# Nanobody substitutions against a Trueperella pecoris MBL fold metallo-hydrolase

Target, the MBL fold metallo-hydrolase: MYGIGVYVVGPWQANCYVLSATGSVIIDPGAEPEVLLKALGGRNLEGILLTHCHSDHIGAVNELVAATGAPVYIGLHDAEGARDPRLSGFFEEGSSYAVNDFAAEWGDGHVFDWTGGTLEVIATPGHTPGSVCFLDRKNSVIYTGDTLFADGIGSTQYARASRTDLVKSLKKLGALPEELRILPGHGMSSTLRIEKLRNPYLI

Starting nanobody, numbered sequentially along the chain: QVQLVETGGGLVQPGGSLRLSCTASGFEFSGNSLTWYRQAPGKQRELVAVINSKTDSSNYTDSVRGRFTISRDNTKNMVYLQMNSLKPEDTAVYYCNVRLSGSWGQGTQVTVSS

Backbone model:
Amino acid sequence: MYGIGVYVVGPWQANCYVLSATGSVIIDPGAEPEVLLKALGGRNLEGILLTHCHSDHIGAVNELVAATGAPVYIGLHDAEGARDPRLSGFFEEGSSYAVNDFAAEWGDGHVFDWTGGTLEVIATPGHTPGSVCFLDRKNSVIYTGDTLFADGIGSTQYARASRTDLVKSLKKLGALPEELRILPGHGMSSTLRIEKLRNPYLI
Amino acid sequence: QVQLVETGGGLVQPGGSLRLSCTASGFEFSGNSLTWYRQAPGKQRELVAVINSKTDSSNYTDSVRGRFTISRDNTKNMVYLQMNSLKPEDTAVYYCNVRLSGSWGQGTQVTVSS
């Protein structure tokens, strides 16, 4: 199994995951690119994977690309949000920061291969239109972004959010193997088993 | 619709203290992270403090860490910013918000000068 480093970054305290094998993958590099570059340890950065378009999950992408040349990937319907500071939240933070260039915009069921294994894209709209989770089926890990947290779910109080879609997406996640370790966009890790017993938003 | 009303600003001397208050409505208060921003004359708005909806943990921009404290009262739908050891650089209009609400209050002016 590849190594998983968890870096809590930026003022929103978002979880950035640095996956390490022969090469590396970074999920949701929200801030502190100098810390994240150091964490790579000279490994080739094979991809920057974004669970969604909000500022606290994308805010170091450009710096990482400038340093590494790594390809950037996002869910199909969130590329628009990442390009627009008003949609990502950068504008209200006083910034014009935007992520404009993507190697691909992924749909449900896409499979990403890297030196540490395989990540499957699960479309989970609700928190944002293009929210995705990344499933490592072999190692029983799922990176849930801001769709599912330990004892909570992502906010849908935004103009582009959909509570209806989030409910459907959570039902979809609830059908996955219960041994999955949940690695969320904020806060502590959990398991799908625990969340199905304790999370009021899962049945 | 989100509505935000900031109060508690004023004129203080360097080293002084103020407590800002914000009433917020139009959203599920206890389920959302709450923020304070500020905008100084001639500058872009900046994030000052966040209080997380899940852990009640707080975070701060470096320039205010150790001097400012964000807190919330879910029973009153209030968010607060306690500002201690105020400096002239803290002079700004202060705004509370819930992230990406699309609405802003009028803010409350804080002026730190001798």

All structures here are computer models, and the binding effects were predicted by scoring them, not measured.

## CDR3 and CDR2

The first mutant, R99I in CDR3, had much weaker predicted binding than the starting design. R99 had packed against target W12, hydrogen-bonded to target S55 and formed salt bridges with target D56 and E93. Isoleucine offers neither charge nor side-chain hydrogen bonds, which probably explains why no reliable pose emerged.

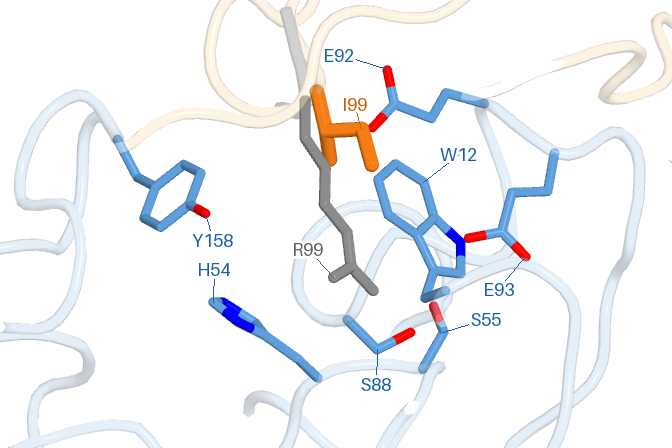
R99I overlaid on the earlier pose, with the old side chain gray, the new one orange and target residues, including W12, S55 and E93, blue. Throughout, dashed lines are the polar contacts of just the one model drawn; only those that persist from model to model count as bonds in the text.

With N52F/N59T in CDR2, the modelled interface improved. N52 had made no consistent contact, whereas F52 packed against target W12 and Q13, plausibly covering more of the tryptophan. T59 kept packing on target P11 and Q13, while its hydrogen bond moved from the target's G10 backbone to that of P11. Framework Y37 and L47 lost some packing. The pair was carried forward as the best design so far, with neither substitution tested alone.

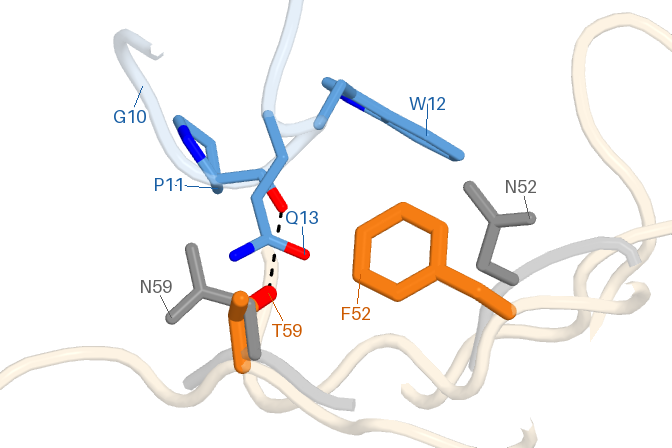
N52F/N59T beside target G10, P11, W12 and Q13.

S33D/T59I was far inferior by the score and could not be placed with confidence. S33, in CDR1, had only grazed target W12. Isoleucine is branched like threonine but lacks its hydroxyl, so losing the hydrogen bond to target P11 was one possible cause.

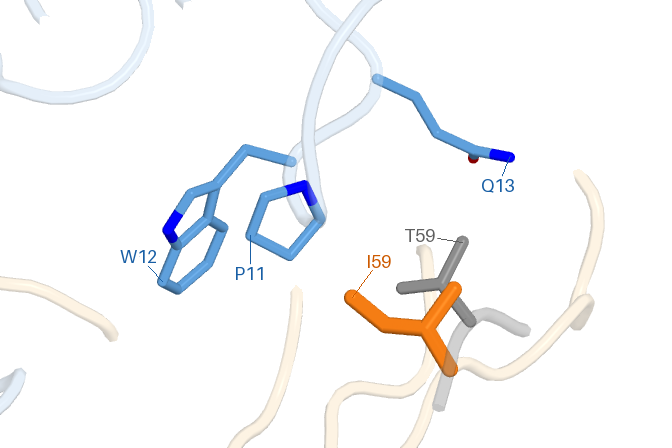
T59I near target P11, W12 and Q13.

## CDR1 and the CDR3 contacts

G26Y in CDR1 greatly reduced predicted binding. Neither residue touched the target consistently, and binder F27 and Y37 actually gained packing, so the contacts did not explain the result. Glycine may permit a backbone shape that this loop needs.

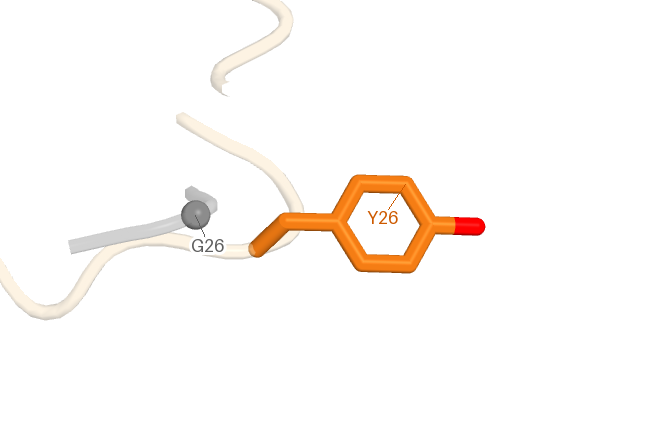
G26Y, with no target residue close enough to show.

For F27N/N32L/R99N, the modelled interaction got much weaker, with no dependable pose. F27 had only brushed target Q157, but leucine could not reproduce N32's side-chain hydrogen bond to target S155. Asparagine was also short and neutral compared with R99, which had reached the target's acidic residues.

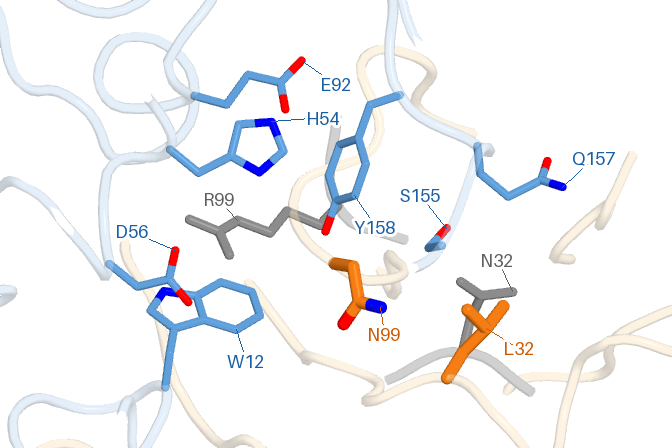
N32L and R99N among target W12, D56, S155 and Q157.

L100Q in CDR3 made predicted binding much weaker. L100 had packed against target H54, G89, E92 and Y158. Glutamine kept the backbone hydrogen bond to E92 and added a bond to the target's L87 backbone, but lost the H54 packing, and binder R45 lost its bond to the E92 backbone. The new bond apparently did not repay the cost of putting a polar amide beside these rings.

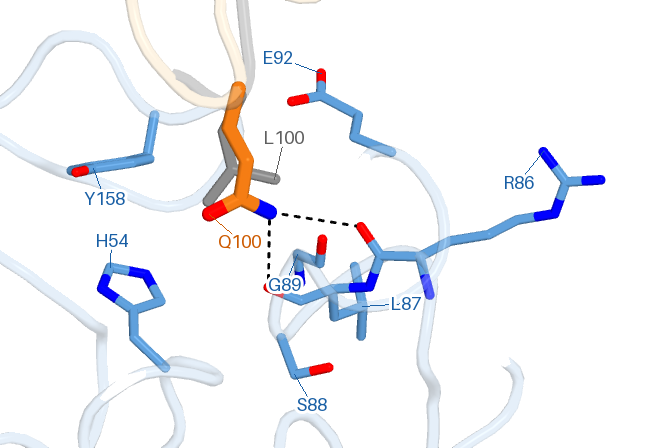
L100Q near target H54, L87, G89, E92 and Y158.

The modelled interface deteriorated sharply with T35A/R99F, leaving the pose uncertain. T35, in CDR1, had packed on target W12, and alanine offers less surface. Phenylalanine might suit W12, but cannot replace the arginine's salt bridges.

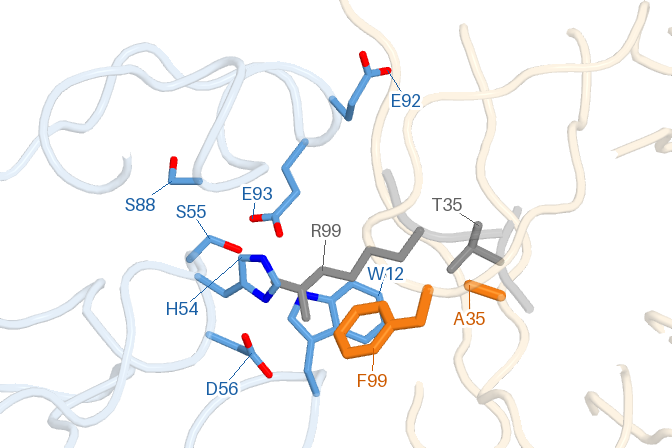
T35A/R99F with target W12, S55, D56 and E93.

N32S/R99N also ranked far below the best design so far by the score, without a settled pose. Serine might still have bonded to target S155, but the positive charge facing target D56 and E93 was gone.

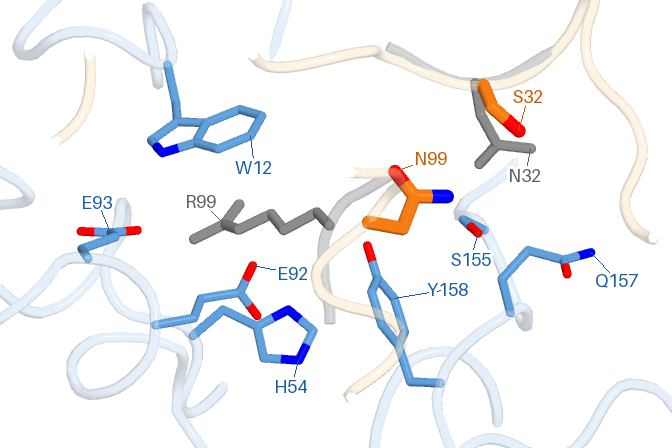
N32S/R99N overlaid on the earlier pose, near target W12, E93 and S155.

Predicted binding was greatly reduced for R99T/L100T, and no convincing complex formed. Short, polar threonines probably supplied neither the arginine's reach and charge nor the leucine's nonpolar packing.

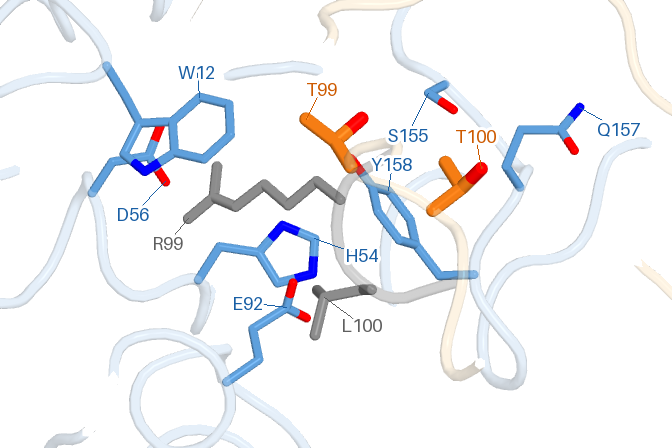
R99T/L100T overlaid on the earlier pose, near target W12, H54, D56 and Y158.

## Loop edges and the P11 and H54 patches

G26T/T59Q gave a much weaker modelled interaction and no trustworthy pose. Replacing G26 had already been costly alone. Glutamine can donate a hydrogen bond, but may have been too long to copy T59's fit against target P11.

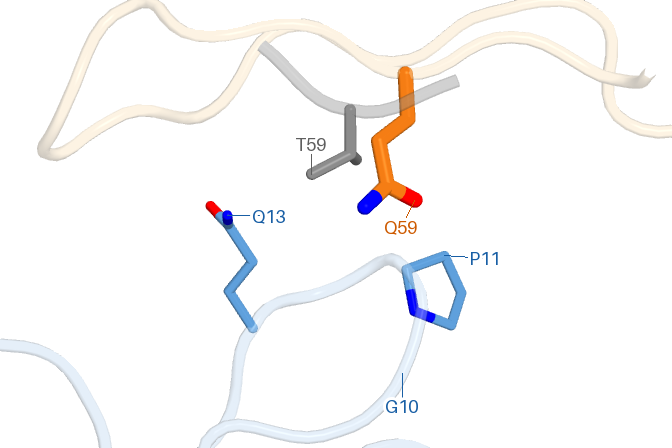
T59Q beside target G10, P11 and Q13.

F27R/R99F was far inferior by the score, again without a clear placement. A new arginine at binder position 27, which had lain at the margin near target Q157, evidently did not make up for removing the one between target D56 and E93.

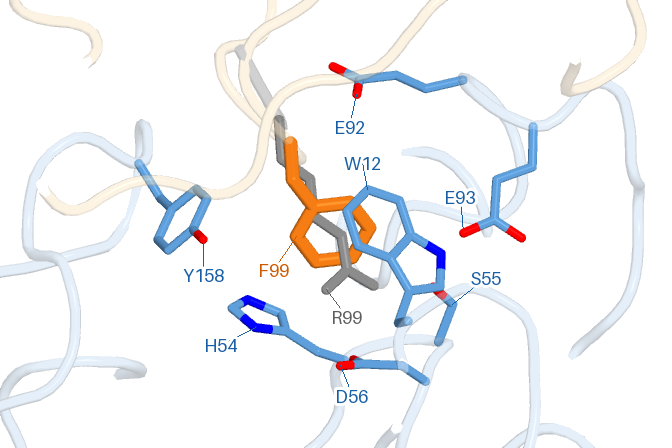
R99F near target W12, S55, D56 and E93.

With G26E, predicted binding was much weaker. Glutamate made no steady contact, and a hydrogen bond to target E92 passed from binder Y37 to N97. That exchange explained little, but the failure of both aromatic and acidic replacements suggested that glycine itself mattered.

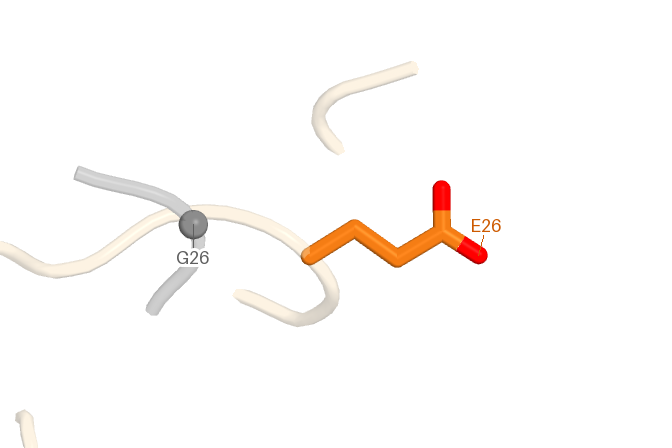
G26E, with no target residue within drawing range.

T59H/R99Y/L100M made the modelled interface deteriorate badly, and its pose was unresolved. It altered the contacts with target P11, the D56/E93 pair and the H54/Y158 patch together. Losing R99 could have been enough, judging by R99I.

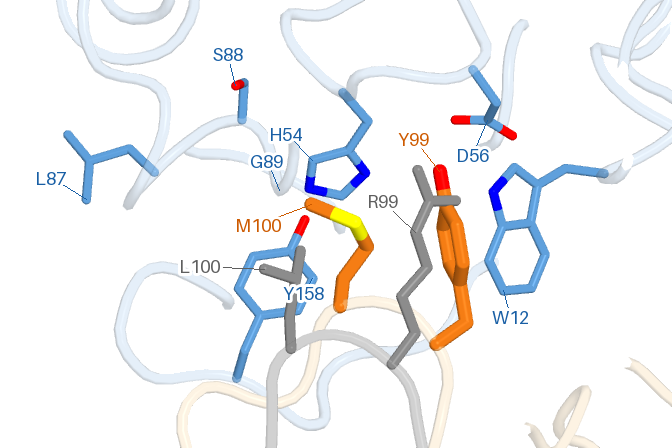
R99Y and L100M among target W12, H54, D56 and Y158.

K54Y/L100G left predicted binding essentially unchanged and was not kept. In CDR2, binder K54 had hydrogen-bonded to the target's D151 backbone. Y54 instead bonded to the target's W12 backbone and to H186, against which it also packed. G100 kept only the backbone bond to target E92. Elsewhere, binder L47 regained packing on target W12, T59 lost packing on P11, and N97 replaced Y37 in bonding to E92. The tyrosine's gains may have offset the lost leucine packing, but the effects could not be separated.

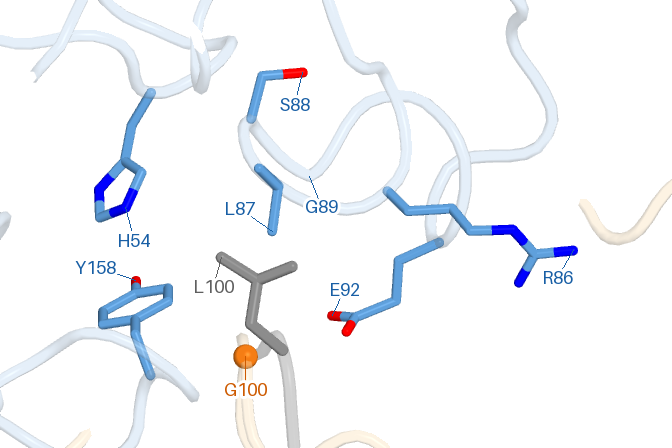
L100G beside target H54, G89, E92 and Y158.

## CDR2 and the S155 and Y158 region

Binder substitution T55G in CDR2 improved predicted binding and became the best design so far. Neither residue made steady contact, and the only gain was framework R45 packing on target E92. The effect was presumably indirect, perhaps through a more relaxed CDR2 turn.

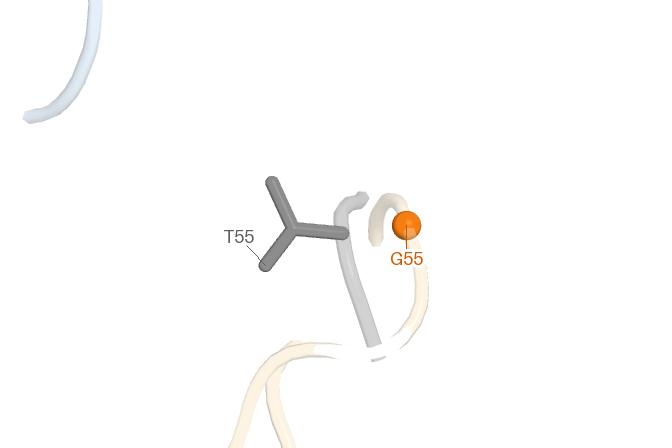
T55G, with no target residue near enough to appear.

The modelled interaction got far weaker with N32H/T59L, which yielded no reliable pose. Leucine lacked T59's hydroxyl for bonding to target P11, and histidine may have fitted poorly where N32 had bonded to target S155.

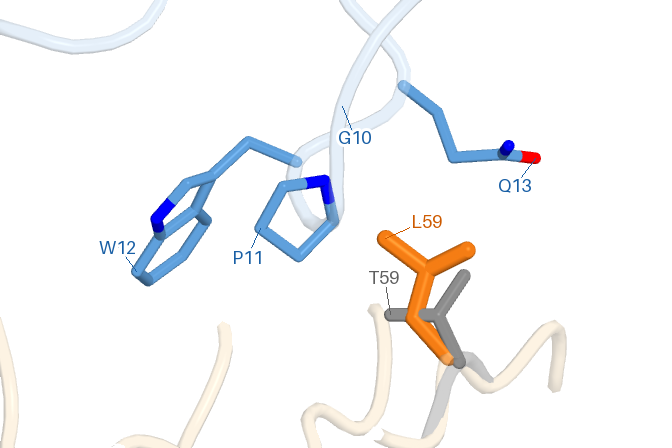
T59L overlaid on the earlier pose, near target P11, W12 and Q13.

N32Q/S33D/L100F was superior by the score and was carried forward. F100 kept the leucine's packing on target H54, G89 and Y158 and the backbone bond to E92, and added packing on target S88. Q32 gave up the bond to target S155, only brushing it and Q157, while D33 still grazed W12. Binder Y37 lost its bond to E92. Fuller packing by the ring was a plausible explanation, though it was not isolated. Tolerance of D33 here also made T59I the likelier problem in S33D/T59I.

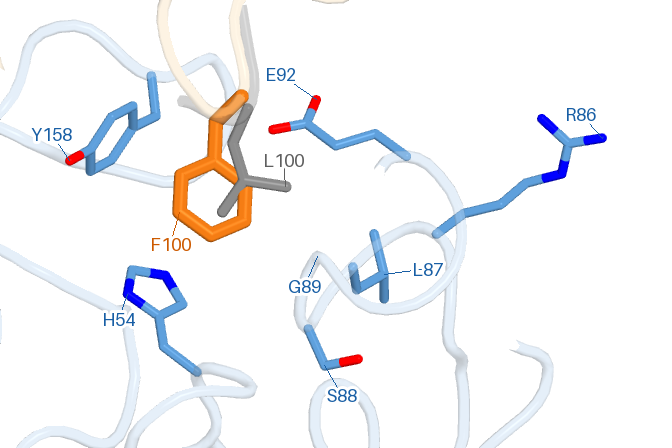
L100F with target H54, S88, G89, E92 and Y158.

Predicted binding fell steeply with E28S/F100M. In CDR1, S28 lost the glutamate's faint contact with target Q157. M100 kept all the phenylalanine's partners and added packing on target E92. Binder Y37 and Q44 gained contacts, while R45 lost its bond to the E92 backbone. These changes did not clearly explain the drop, although flexible methionine may fit less snugly than a rigid ring.

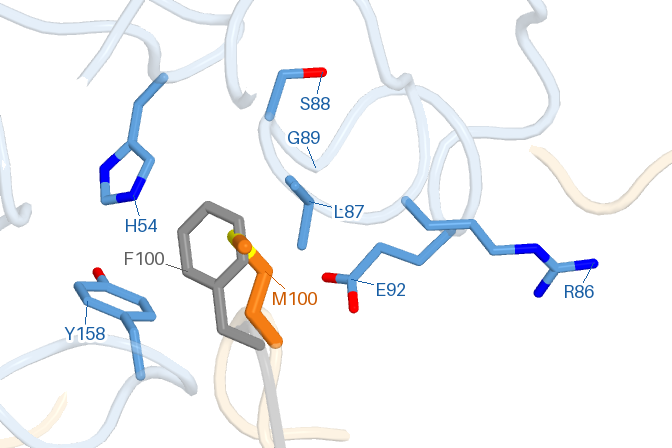
F100M with target H54, S88, G89, E92 and Y158.

## What this target wants from a binder

The best design overall carried N32Q/S33D/N52F/T55G/N59T/L100F. It had a confidently modelled interface and much stronger predicted binding than the start.

Final nanobody: QVQLVETGGGLVQPGGSLRLSCTASGFEFSGQDLTWYRQAPGKQRELVAVIFSKGDSSTYTDSVRGRFTISRDNTKNMVYLQMNSLKPEDTAVYYCNVRFSGSWGQGTQVTVSS

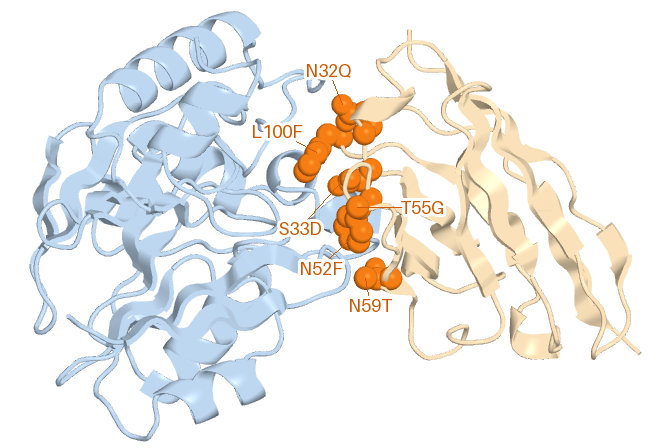
The final complex, with the target pale blue, the binder pale orange and the substituted side chains as orange spheres.

The predictions favor arginine at binder position 99, packing on target W12, bonding to S55 and pairing with D56 and E93. Every mutant that replaced it lost a reliable pose. At position 100 they favor a large nonpolar side chain against target H54, S88, G89 and Y158, with phenylalanine in the best design, although glycine was tolerated alongside K54Y.

Around target P11, W12 and Q13, the favored arrangement has an aromatic residue at binder position 52 and a small hydrogen-bond donor at 59, supported by packing from T35, L47 and V50. Binder Y37, R45, N97 and W104 complete the contacts with target E92 and E93.

The models also prefer glycine at binder positions 26 and 55, despite its lack of steady target contacts there. They argue against removing R99, replacing G26 or putting glutamine at 100, and, less conclusively, against larger or purely nonpolar residues at 59.